The target is the cytotoxic translational repressor of a toxin-antitoxin stability system from Clostridia.

Target sequence: MTRRFRSTRKFDKQFKQLTSKTFKQAQKTIEIFMSDPTHPSLRYKKIQGTDNFYEISVNMSIRIIIEITIEASDQINTLYIIGTHDDVFPPK

Starting nanobody, numbered sequentially along the chain: QVQLQESGGGLVQPGSSLRLSCAASGFTFDDHYMAWVRQAPGKGPEWVSSISYEGSIKWYATSVKGRFSISRDNPSKTLYLQMNSLRPEDSAVYYCARALDLNPGGSIDYRGQGTQVTVSS

Modelled complex:
């Protein structure tokens, strides 16, 4: 199963609005997620109460929400939204 | 029909800069990931860079990271590649491409005719 990556338009806009420091931290987090989703710094976990949403941590306050779907046996990881816990939960 | 038209290539000396442009038509440019791919004579295609819908997420091949910069202007439906500190090994035909995802070396469904970049003394 090949891991593929996408982003939503909302995620892209939110990413542009990050401070320079948070932007660099988020880039690093995404690079780690793409190469090794088991890396402990991600604190990667499924969001309780959803079928297919997950979270990773950029820092103590900033989270990235990831939607996982399957297309033709590929795992599609969509960078869905980014922000503080109150900004991103519940997803949708 | 999808059209991608590259321009801005040329013959330059090592250390020079070039800016490639790609004019897109025949599809909703804003709704697609875009990429640059290059191919040197006798070699397979090499992914260079990719960019997300709004231009906020950018990826580069290790061979060009720090020297090349991808950008897009959605109102004008144009993709760009700024190439700085050019080296002879950067010589290739450069293709603008529409991509299905953000993966380095990811899936390309259309590419243009290419523009030649030649770096030599």
């Amino acid at each position: 199963m090949t891991r593929r990556f996408r982003s939503t338009r909302k995620f892209d806009k939110q990413f542009k609005q990050l401070t320079s420091k948070t932007f660099k931290q988020a880039q690093k987090t995404i690079e780690i997620f793409m190469s090794d989703p088991t890396h402990p710094s991600l604190r990667y976990k499924k969001i309780q109460g959803t079928d297919n949403f997950y979270e990773i941590s950029v820092n103590m306050s900033i989270r990235i929400i990831i939607e996982i779907t399957i297309e033709a046996s590929d795992q599609i990881n969509t960078l869905y939204i980014i922000g503080t816990h109150d900004d991103v939960f519940p997803p949708k | 029909q999808v059209q991608l038209q590259e321009s801005g290539g040329g013959l330059v000396q090592p250390g020079s800069s070039l800016r490639l442009s790609c004019a897109a038509s025949g599809f909703t440019f804003d709704d697609h990931y875009m990429a640059w791919v290059r191919q040197a004579p006798g070699k397979g295609p090499e992914w260079v860079s990719s960019i997300s819908y709004e231009g906020s997420i950018k990826w580069y091949a290790t061979s060009v990271k720090g020297r090349f910069s991808i950008s897009r202007d959605n109102p004008s439906k144009t993709l760009y590649l700024q190439m700085n500190s050019l080296r002879p090994e950067d010589s290739a035909v450069y293709y603008c491409a529409r991509a299905l995802d953000l993966n380095p070396g990811g899936s390309i469904d259309y590419r243009g005719q290419g523009t030649q970049v030649t770096v030599s003394s």

The structures here are computed, so every effect on binding is a prediction rather than a measurement.

## Step 1: Positions 101 and 103

We begin in the binder's CDR3 with Asp101Lys and Asn103Tyr, a pair computed to be unfavorable. Asp101 originally forms a salt bridge with target Arg4, while Asn103 hydrogen-bonds to the target backbone at Arg3 and Phe5. The variant cannot be placed reliably, so repulsion between lysine and arginine is only a plausible explanation. The starting design remains the current lead.

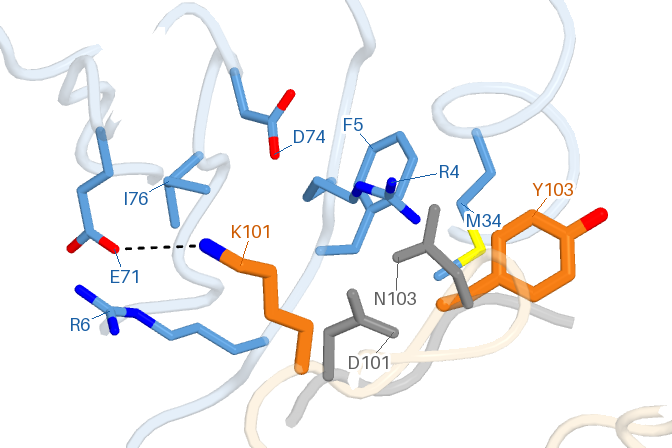
Asp101Lys and Asn103Tyr near target Arg4, Phe5 and Arg6, with old side chains gray, new ones orange and target residues blue. Throughout, dashed lines are the polar contacts of just the one model drawn; the description keeps to bonds found in a majority of the models.

## Step 2: Position 107

Ser107Asp, also in CDR3, is computed to be neutral. Serine only grazes target Arg4, and so does aspartate. An opposite charge apparently earns little unless it actually pairs with its partner, and we keep the serine.

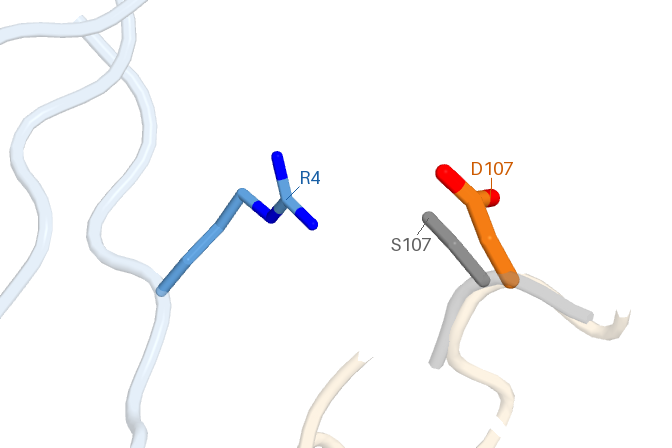
Ser107Asp beside target Arg4.

## Step 3: Positions 55 and 101

Next come Gly55Lys in CDR2 and Asp101Gly in CDR3, and the computed effect is unfavorable. A long side chain replaces a glycine that brushes target Asp12, and the acid that pairs with target Arg4 disappears. Either could hurt, but we have no dependable complex to inspect. Neither is kept.

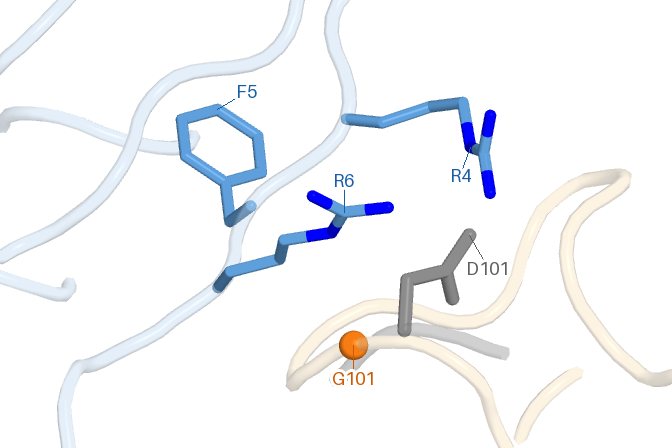
Asp101Gly near target Arg4, Phe5 and Arg6.

## Step 4: Positions 30 and 103

Asp30Tyr in CDR1, together with Asn103Lys, is computed to make little difference. Position 30 bonds to target Arg9 through its backbone, which tyrosine does equally well. Lys103 rests on target Phe5 but loses asparagine's hydrogen bonds. New packing, of binder Tyr53 on target Thr8 and binder Asp101 on target Arg6, may compensate. The current lead stands.

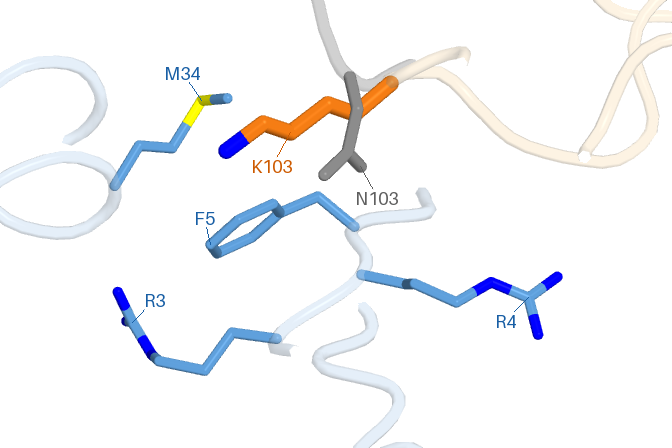
Asn103Lys near target Arg3, Arg4 and Phe5.

## Step 5: Positions 52 and 100

Combining Ser52Arg in CDR2 with Leu100Asn in CDR3 is computed to be unfavorable. Ser52 hydrogen-bonds to target Asp12, whereas Leu100 only skims target Arg4 and Arg6. Arginine may be too large for the serine's place, though the variant yields no trustworthy arrangement to confirm that. We drop both.

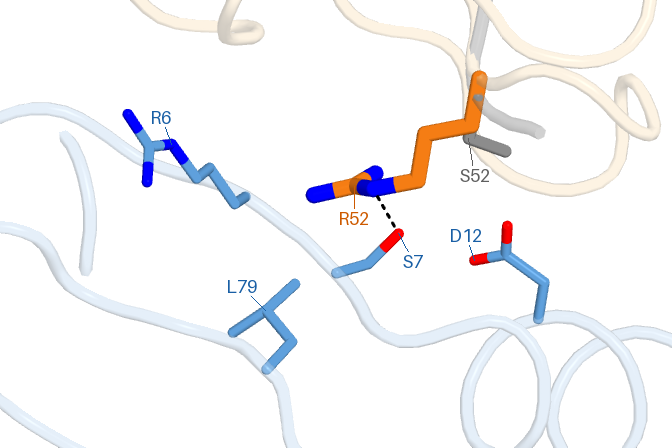
Ser52Arg among target Arg6, Ser7, Asp12 and Leu79.

## Step 6: Positions 33 and 107

Now take Tyr33Phe in CDR1 with Ser107Arg, which is computed to be strongly favorable. Without its hydroxyl, the ring at 33 gives up a hydrogen bond to the backbone of target Ser7 and lies against both Arg6 and Ser7. Arg107 reaches far enough to pack against target Arg4, despite the positive charges of Arg4 and Arg6 nearby.

Elsewhere, binder Tyr53 gains packing with target Thr8, binder Asp101 gains packing with target Arg4, and the backbone of binder Leu100 bonds to target Arg6. A closer overall fit may outweigh the repulsion, although we cannot divide the credit. Both substitutions enter the current lead.

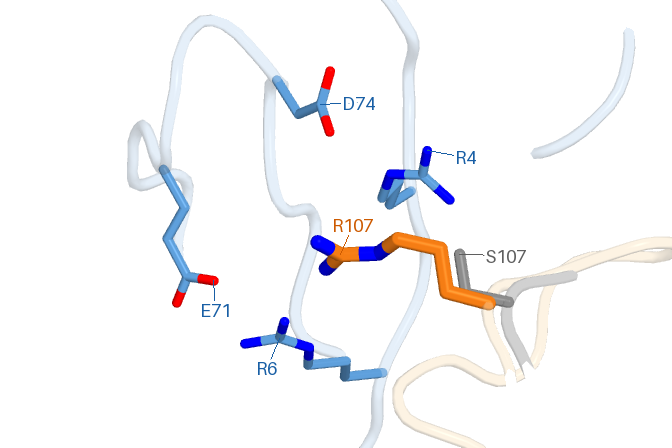
Ser107Arg near target Arg4, Arg6, Glu71 and Asp74.

## Step 7: Positions 54 and 101

For Glu54Ile in CDR2 plus Asp101Glu, the computed effect is favorable. Ile54 loses glutamate's salt bridge to target Arg9 and backbone bond to Lys16, but retains the backbone bond to Asp12 and packing against Asp12 and Lys13. Glu101 keeps the current lead's salt bridges to target Arg4 and Arg6 and, being one carbon longer, also reaches Phe5.

Binder Asn103 loses its bond to target Arg3. Nonpolar contact may more than repay these polar losses, and we carry both substitutions forward.

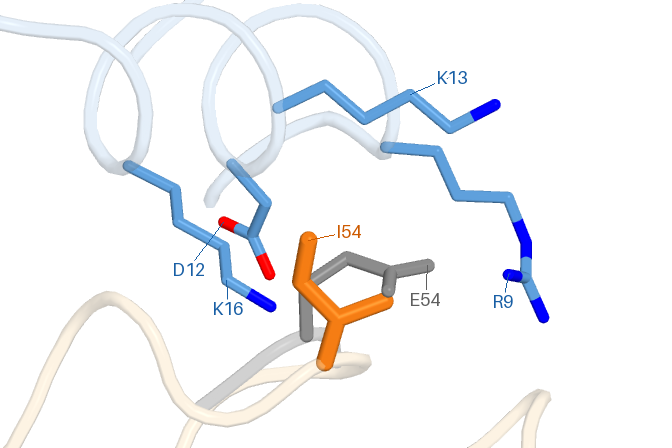
Glu54Ile beside target Arg9, Asp12, Lys13 and Lys16.

## Step 8: Position 103

Asn103Val is computed to be strongly unfavorable. Valine touches target Phe5 and Met34 but cannot make asparagine's hydrogen bond to the Phe5 backbone, and binder Leu102 loses its packing with target Arg6. Lysine also lacks that bond in the neutral pair of step 4, so valine's branched shape or the changed surroundings may contribute. Asn103 stays.

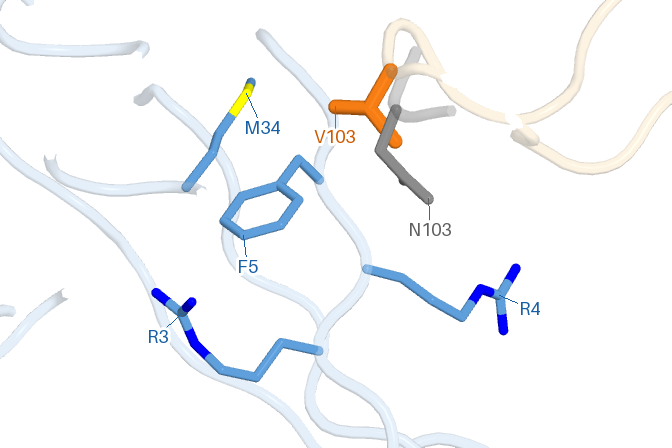
Asn103Val near target Arg4, Phe5 and Met34.

## Step 9: Positions 33 and 54

Phe33Tyr and Ile54Glu restore two starting residues, with a strongly unfavorable computed result. The hydrogen bond to target Ser7 and the salt bridge to target Arg9 both return, but perhaps they do not repay the cost of stripping water from polar groups. At least one of the two nonpolar residues seems to matter, and we retain both.

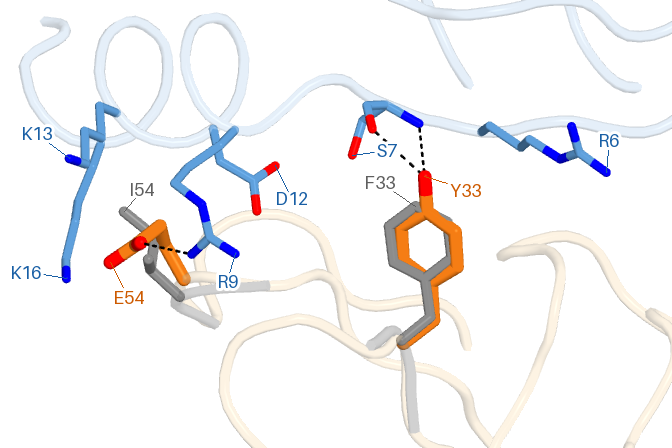
Phe33Tyr and Ile54Glu with target Arg6, Ser7, Arg9 and Asp12.

## Step 10: Positions 31 and 53

Asp31Ile in CDR1 and Tyr53Gln in CDR2 are together computed to be unfavorable. Ile31 forfeits a salt bridge to target Arg9, while Gln53 gains a bond to the Arg9 backbone but leaves target Thr8. Binder Asp30 takes over the salt bridge, yet binder Leu102 and Asn103 each lose some packing. The compensation seems incomplete, and the current lead is unchanged.

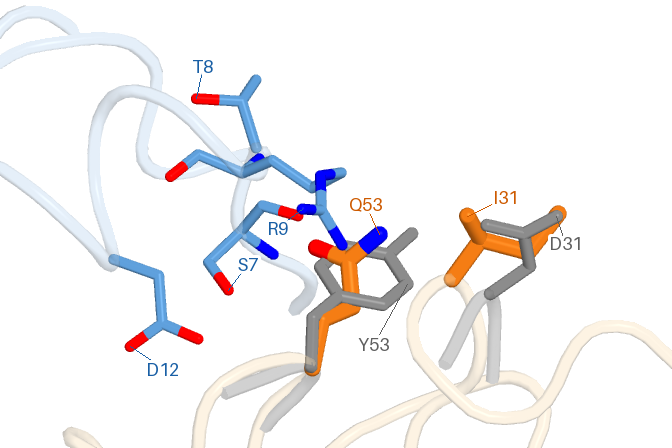
Asp31Ile and Tyr53Gln around target Thr8, Arg9 and Asp12.

## Step 11: Position 52

Ser52Arg, this time alone, is computed to be strongly unfavorable. Serine hydrogen-bonds to target Asp12, and although arginine could in principle pair with that acid, no reliable binding geometry emerges. As in step 5, size may matter more than complementary charge. We keep Ser52.

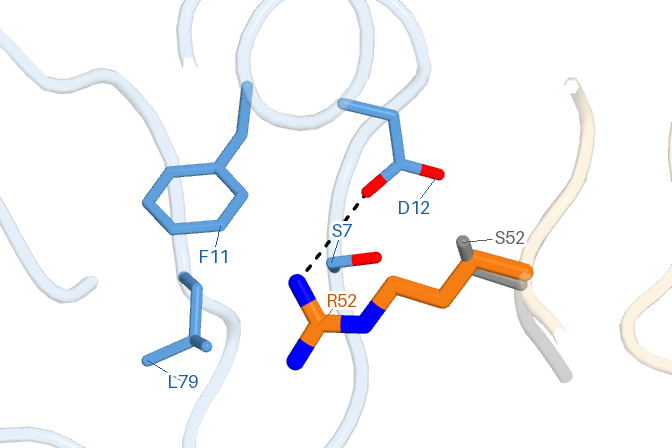
Ser52Arg among target Ser7, Phe11, Asp12 and Leu79.

## Step 12: Positions 57 and 102

With Ile57Asp in CDR2 and Leu102Ile in CDR3, the computed outcome is strongly unfavorable. Ile57 sits against target Phe11 and Phe15, and Leu102 pairs backbone to backbone with target Phe5. A charge would suit that aromatic patch poorly, and branching near the backbone might disturb the pairing. The variant's placement is too uncertain to tell, and both are discarded.

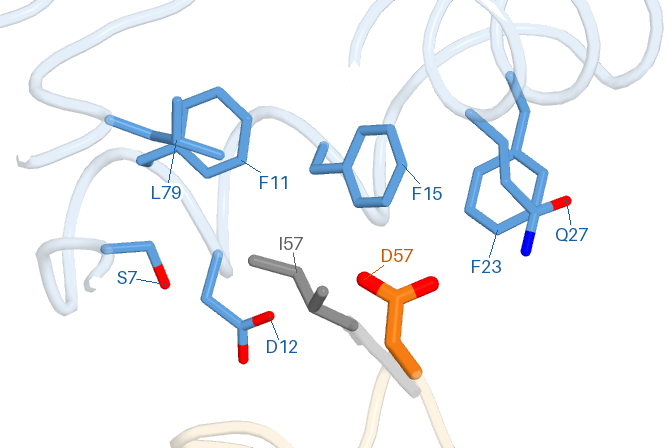
Ile57Asp near target Phe11, Phe15 and Phe23.

## Step 13: Positions 53 and 56

Within CDR2, Tyr53Gly plus Ser56Val is computed to be strongly unfavorable. Glycine removes the ring that covers target Thr8 and Arg9. Valine still meets target Phe15 and Lys16 but lacks serine's hydroxyl for bonding to the Asp12 backbone. Binder positions 53 and 54 also lose their backbone bonds to Asp12, suggesting a loosened loop. Neither substitution survives.

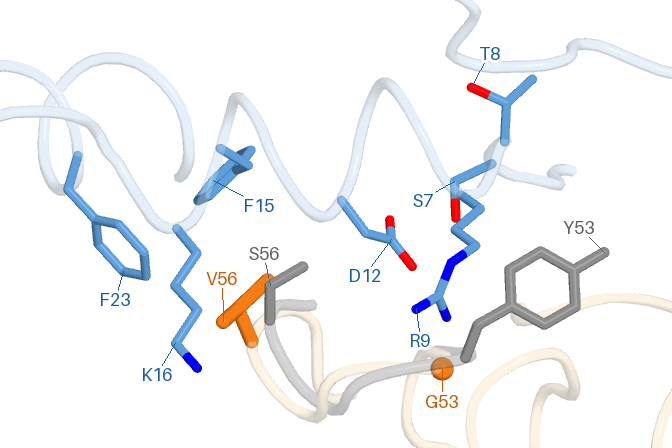
Tyr53Gly and Ser56Val along target Thr8, Arg9, Asp12 and Phe15.

## Step 14: Positions 56 and 107

The computed effect of Ser56Glu with Arg107Lys is strongly unfavorable. Glu56 loses the hydrogen bond to target Asp12. In the current lead, Arg107 lies against target Arg4 and forms a salt bridge with target Glu71; lysine does neither, yet stays near Arg4's positive charge. Either loss could be responsible, so we move on without these changes.

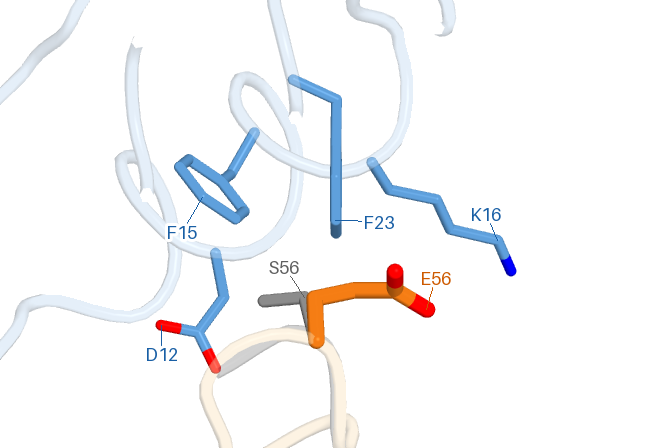
Ser56Glu near target Asp12, Phe15 and Lys16.

## Step 15: Position 33

Phe33His is computed to be strongly unfavorable. The smaller, more polar ring hardly reaches target Arg6 and Ser7, and binder Leu100 loses its backbone bond to Arg6. Phenylalanine, which we retain, may therefore both fill this site and help seat CDR3.

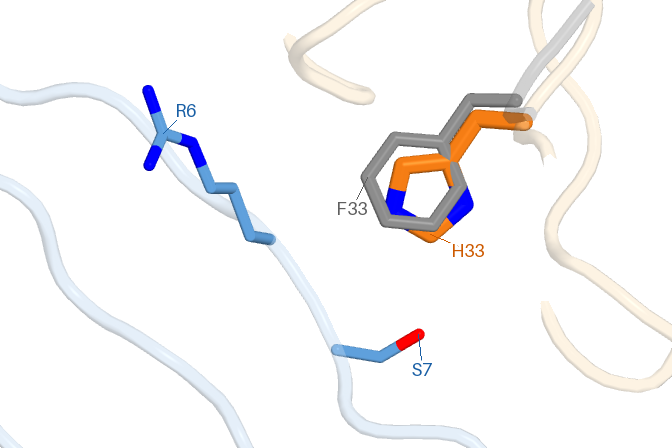
Phe33His beside target Arg6 and Ser7.

## Step 16: Positions 31 and 101

Pairing Asp31Glu with Glu101Arg gives a strongly unfavorable computed result. The first preserves the charge facing target Arg9, while the second reverses the charge that engages target Arg4 and Arg6. The reversal is the likelier cause, but it is not tested alone and there is no credible complex to examine. The current lead holds.

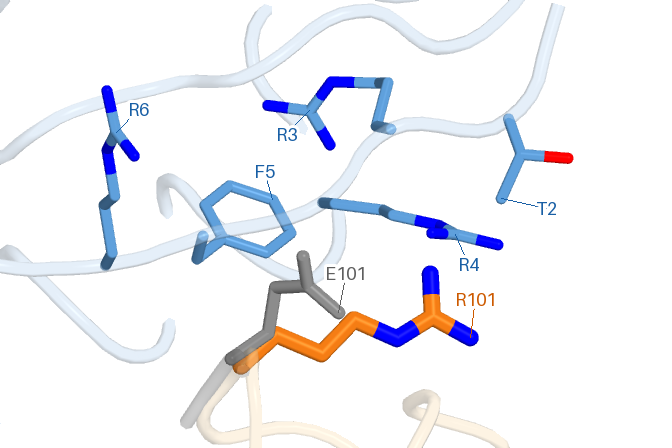
Glu101Arg near target Arg4, Phe5 and Arg6.

## Step 17: Position 56

On its own, Ser56Asp is computed to be strongly unfavorable. Serine bonds to the backbone of target Asp12 and nestles against Asp12, Phe15 and Lys16; aspartate keeps only the Lys16 contact. Like valine and glutamate, it has no hydroxyl to donate that bond, and Asp12 may also repel it. Ser56 remains.

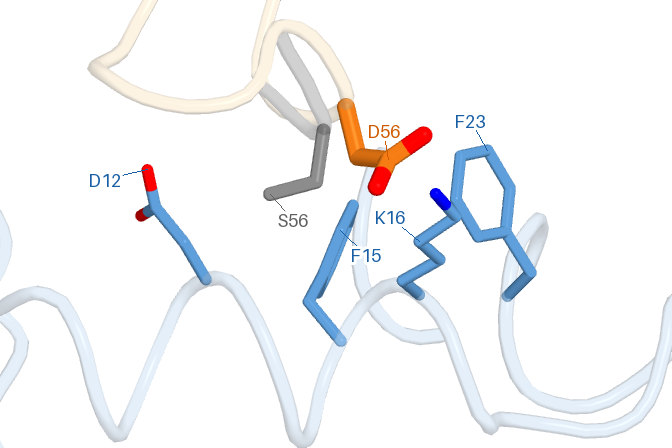
Ser56Asp beside target Asp12, Phe15 and Lys16.

## Step 18: Position 59

In CDR2, Trp59Leu is computed to be favorable. Tryptophan contacts target Ile30 and Met34, whereas leucine contacts only Met34. The contacts alone do not explain the gain, though a smaller hydrophobic side chain may fit more easily. Leu59 joins the current lead.

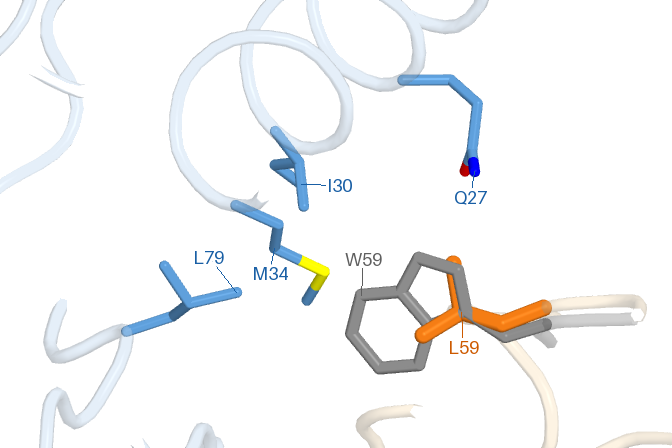
Trp59Leu near target Ile30 and Met34.

## Step 19: Positions 54 and 56

For Ile54Arg with Ser56Arg, the computed outcome is strongly unfavorable. Both original residues hydrogen-bond to target Asp12 and lie against target Lys16. Two bulky cations could crowd this helix and repel its lysines, but the variant has no well-defined placement to show it. We keep neither.

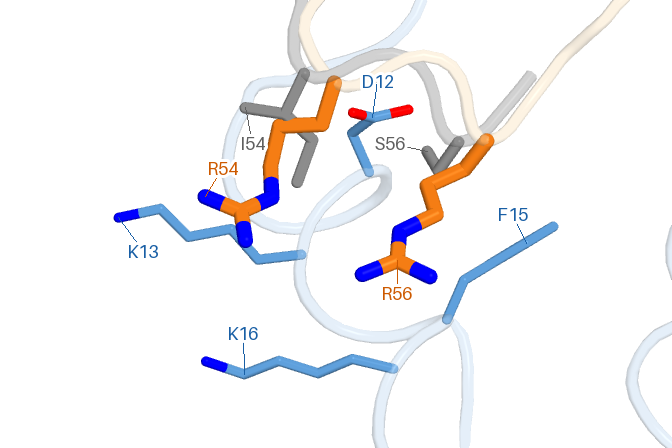
Ile54Arg and Ser56Arg near target Asp12, Lys13, Phe15 and Lys16.

## What the predictions favor

The best design overall carries Tyr33Phe, Glu54Ile, Trp59Leu, Asp101Glu and Ser107Arg, a combination computed to be strongly favorable relative to the start.

Final sequence: QVQLQESGGGLVQPGSSLRLSCAASGFTFDDHFMAWVRQAPGKGPEWVSSISYIGSIKLYATSVKGRFSISRDNPSKTLYLQMNSLRPEDSAVYYCARALELNPGGRIDYRGQGTQVTVSS

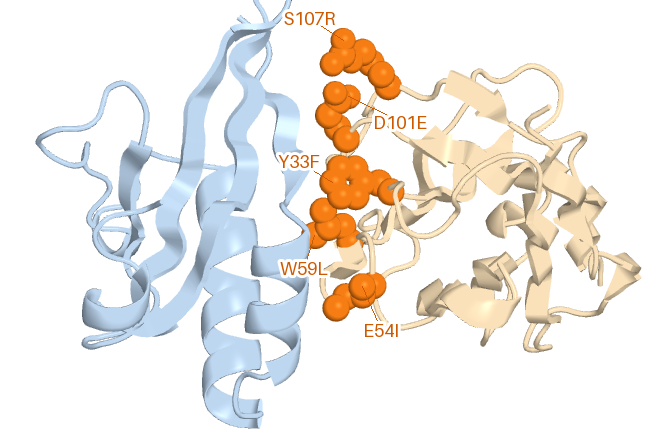
The final complex, with the target pale blue, the binder pale orange and the side chains that differ from the start as orange spheres.

Along the target strand bearing Arg4, Phe5 and Arg6, the predictions favor an acid at binder position 101, backbone pairing from Leu102, asparagine over valine at 103, and phenylalanine at 33. Arginine at 107 adds packing and reaches target Glu71, though it is never tested alone.

On the helix around target Asp12, they favor small hydrogen-bonding serines at binder positions 52 and 56, flanked by Tyr53 and the hydrophobic Ile54 and Ile57. Leucine at 59 suits target Met34, while binder Asp31 and Lys65 supply salt bridges to target Arg9 and Glu31, respectively.

They argue against arginine at 52, acids at 56 and histidine at 33. On the weaker evidence of paired substitutions, they also discourage removing the acid at 101, losing the ring at 53 or placing a charge at 57. Across this surface, a close fit appears to count for more than simply adding an opposite charge.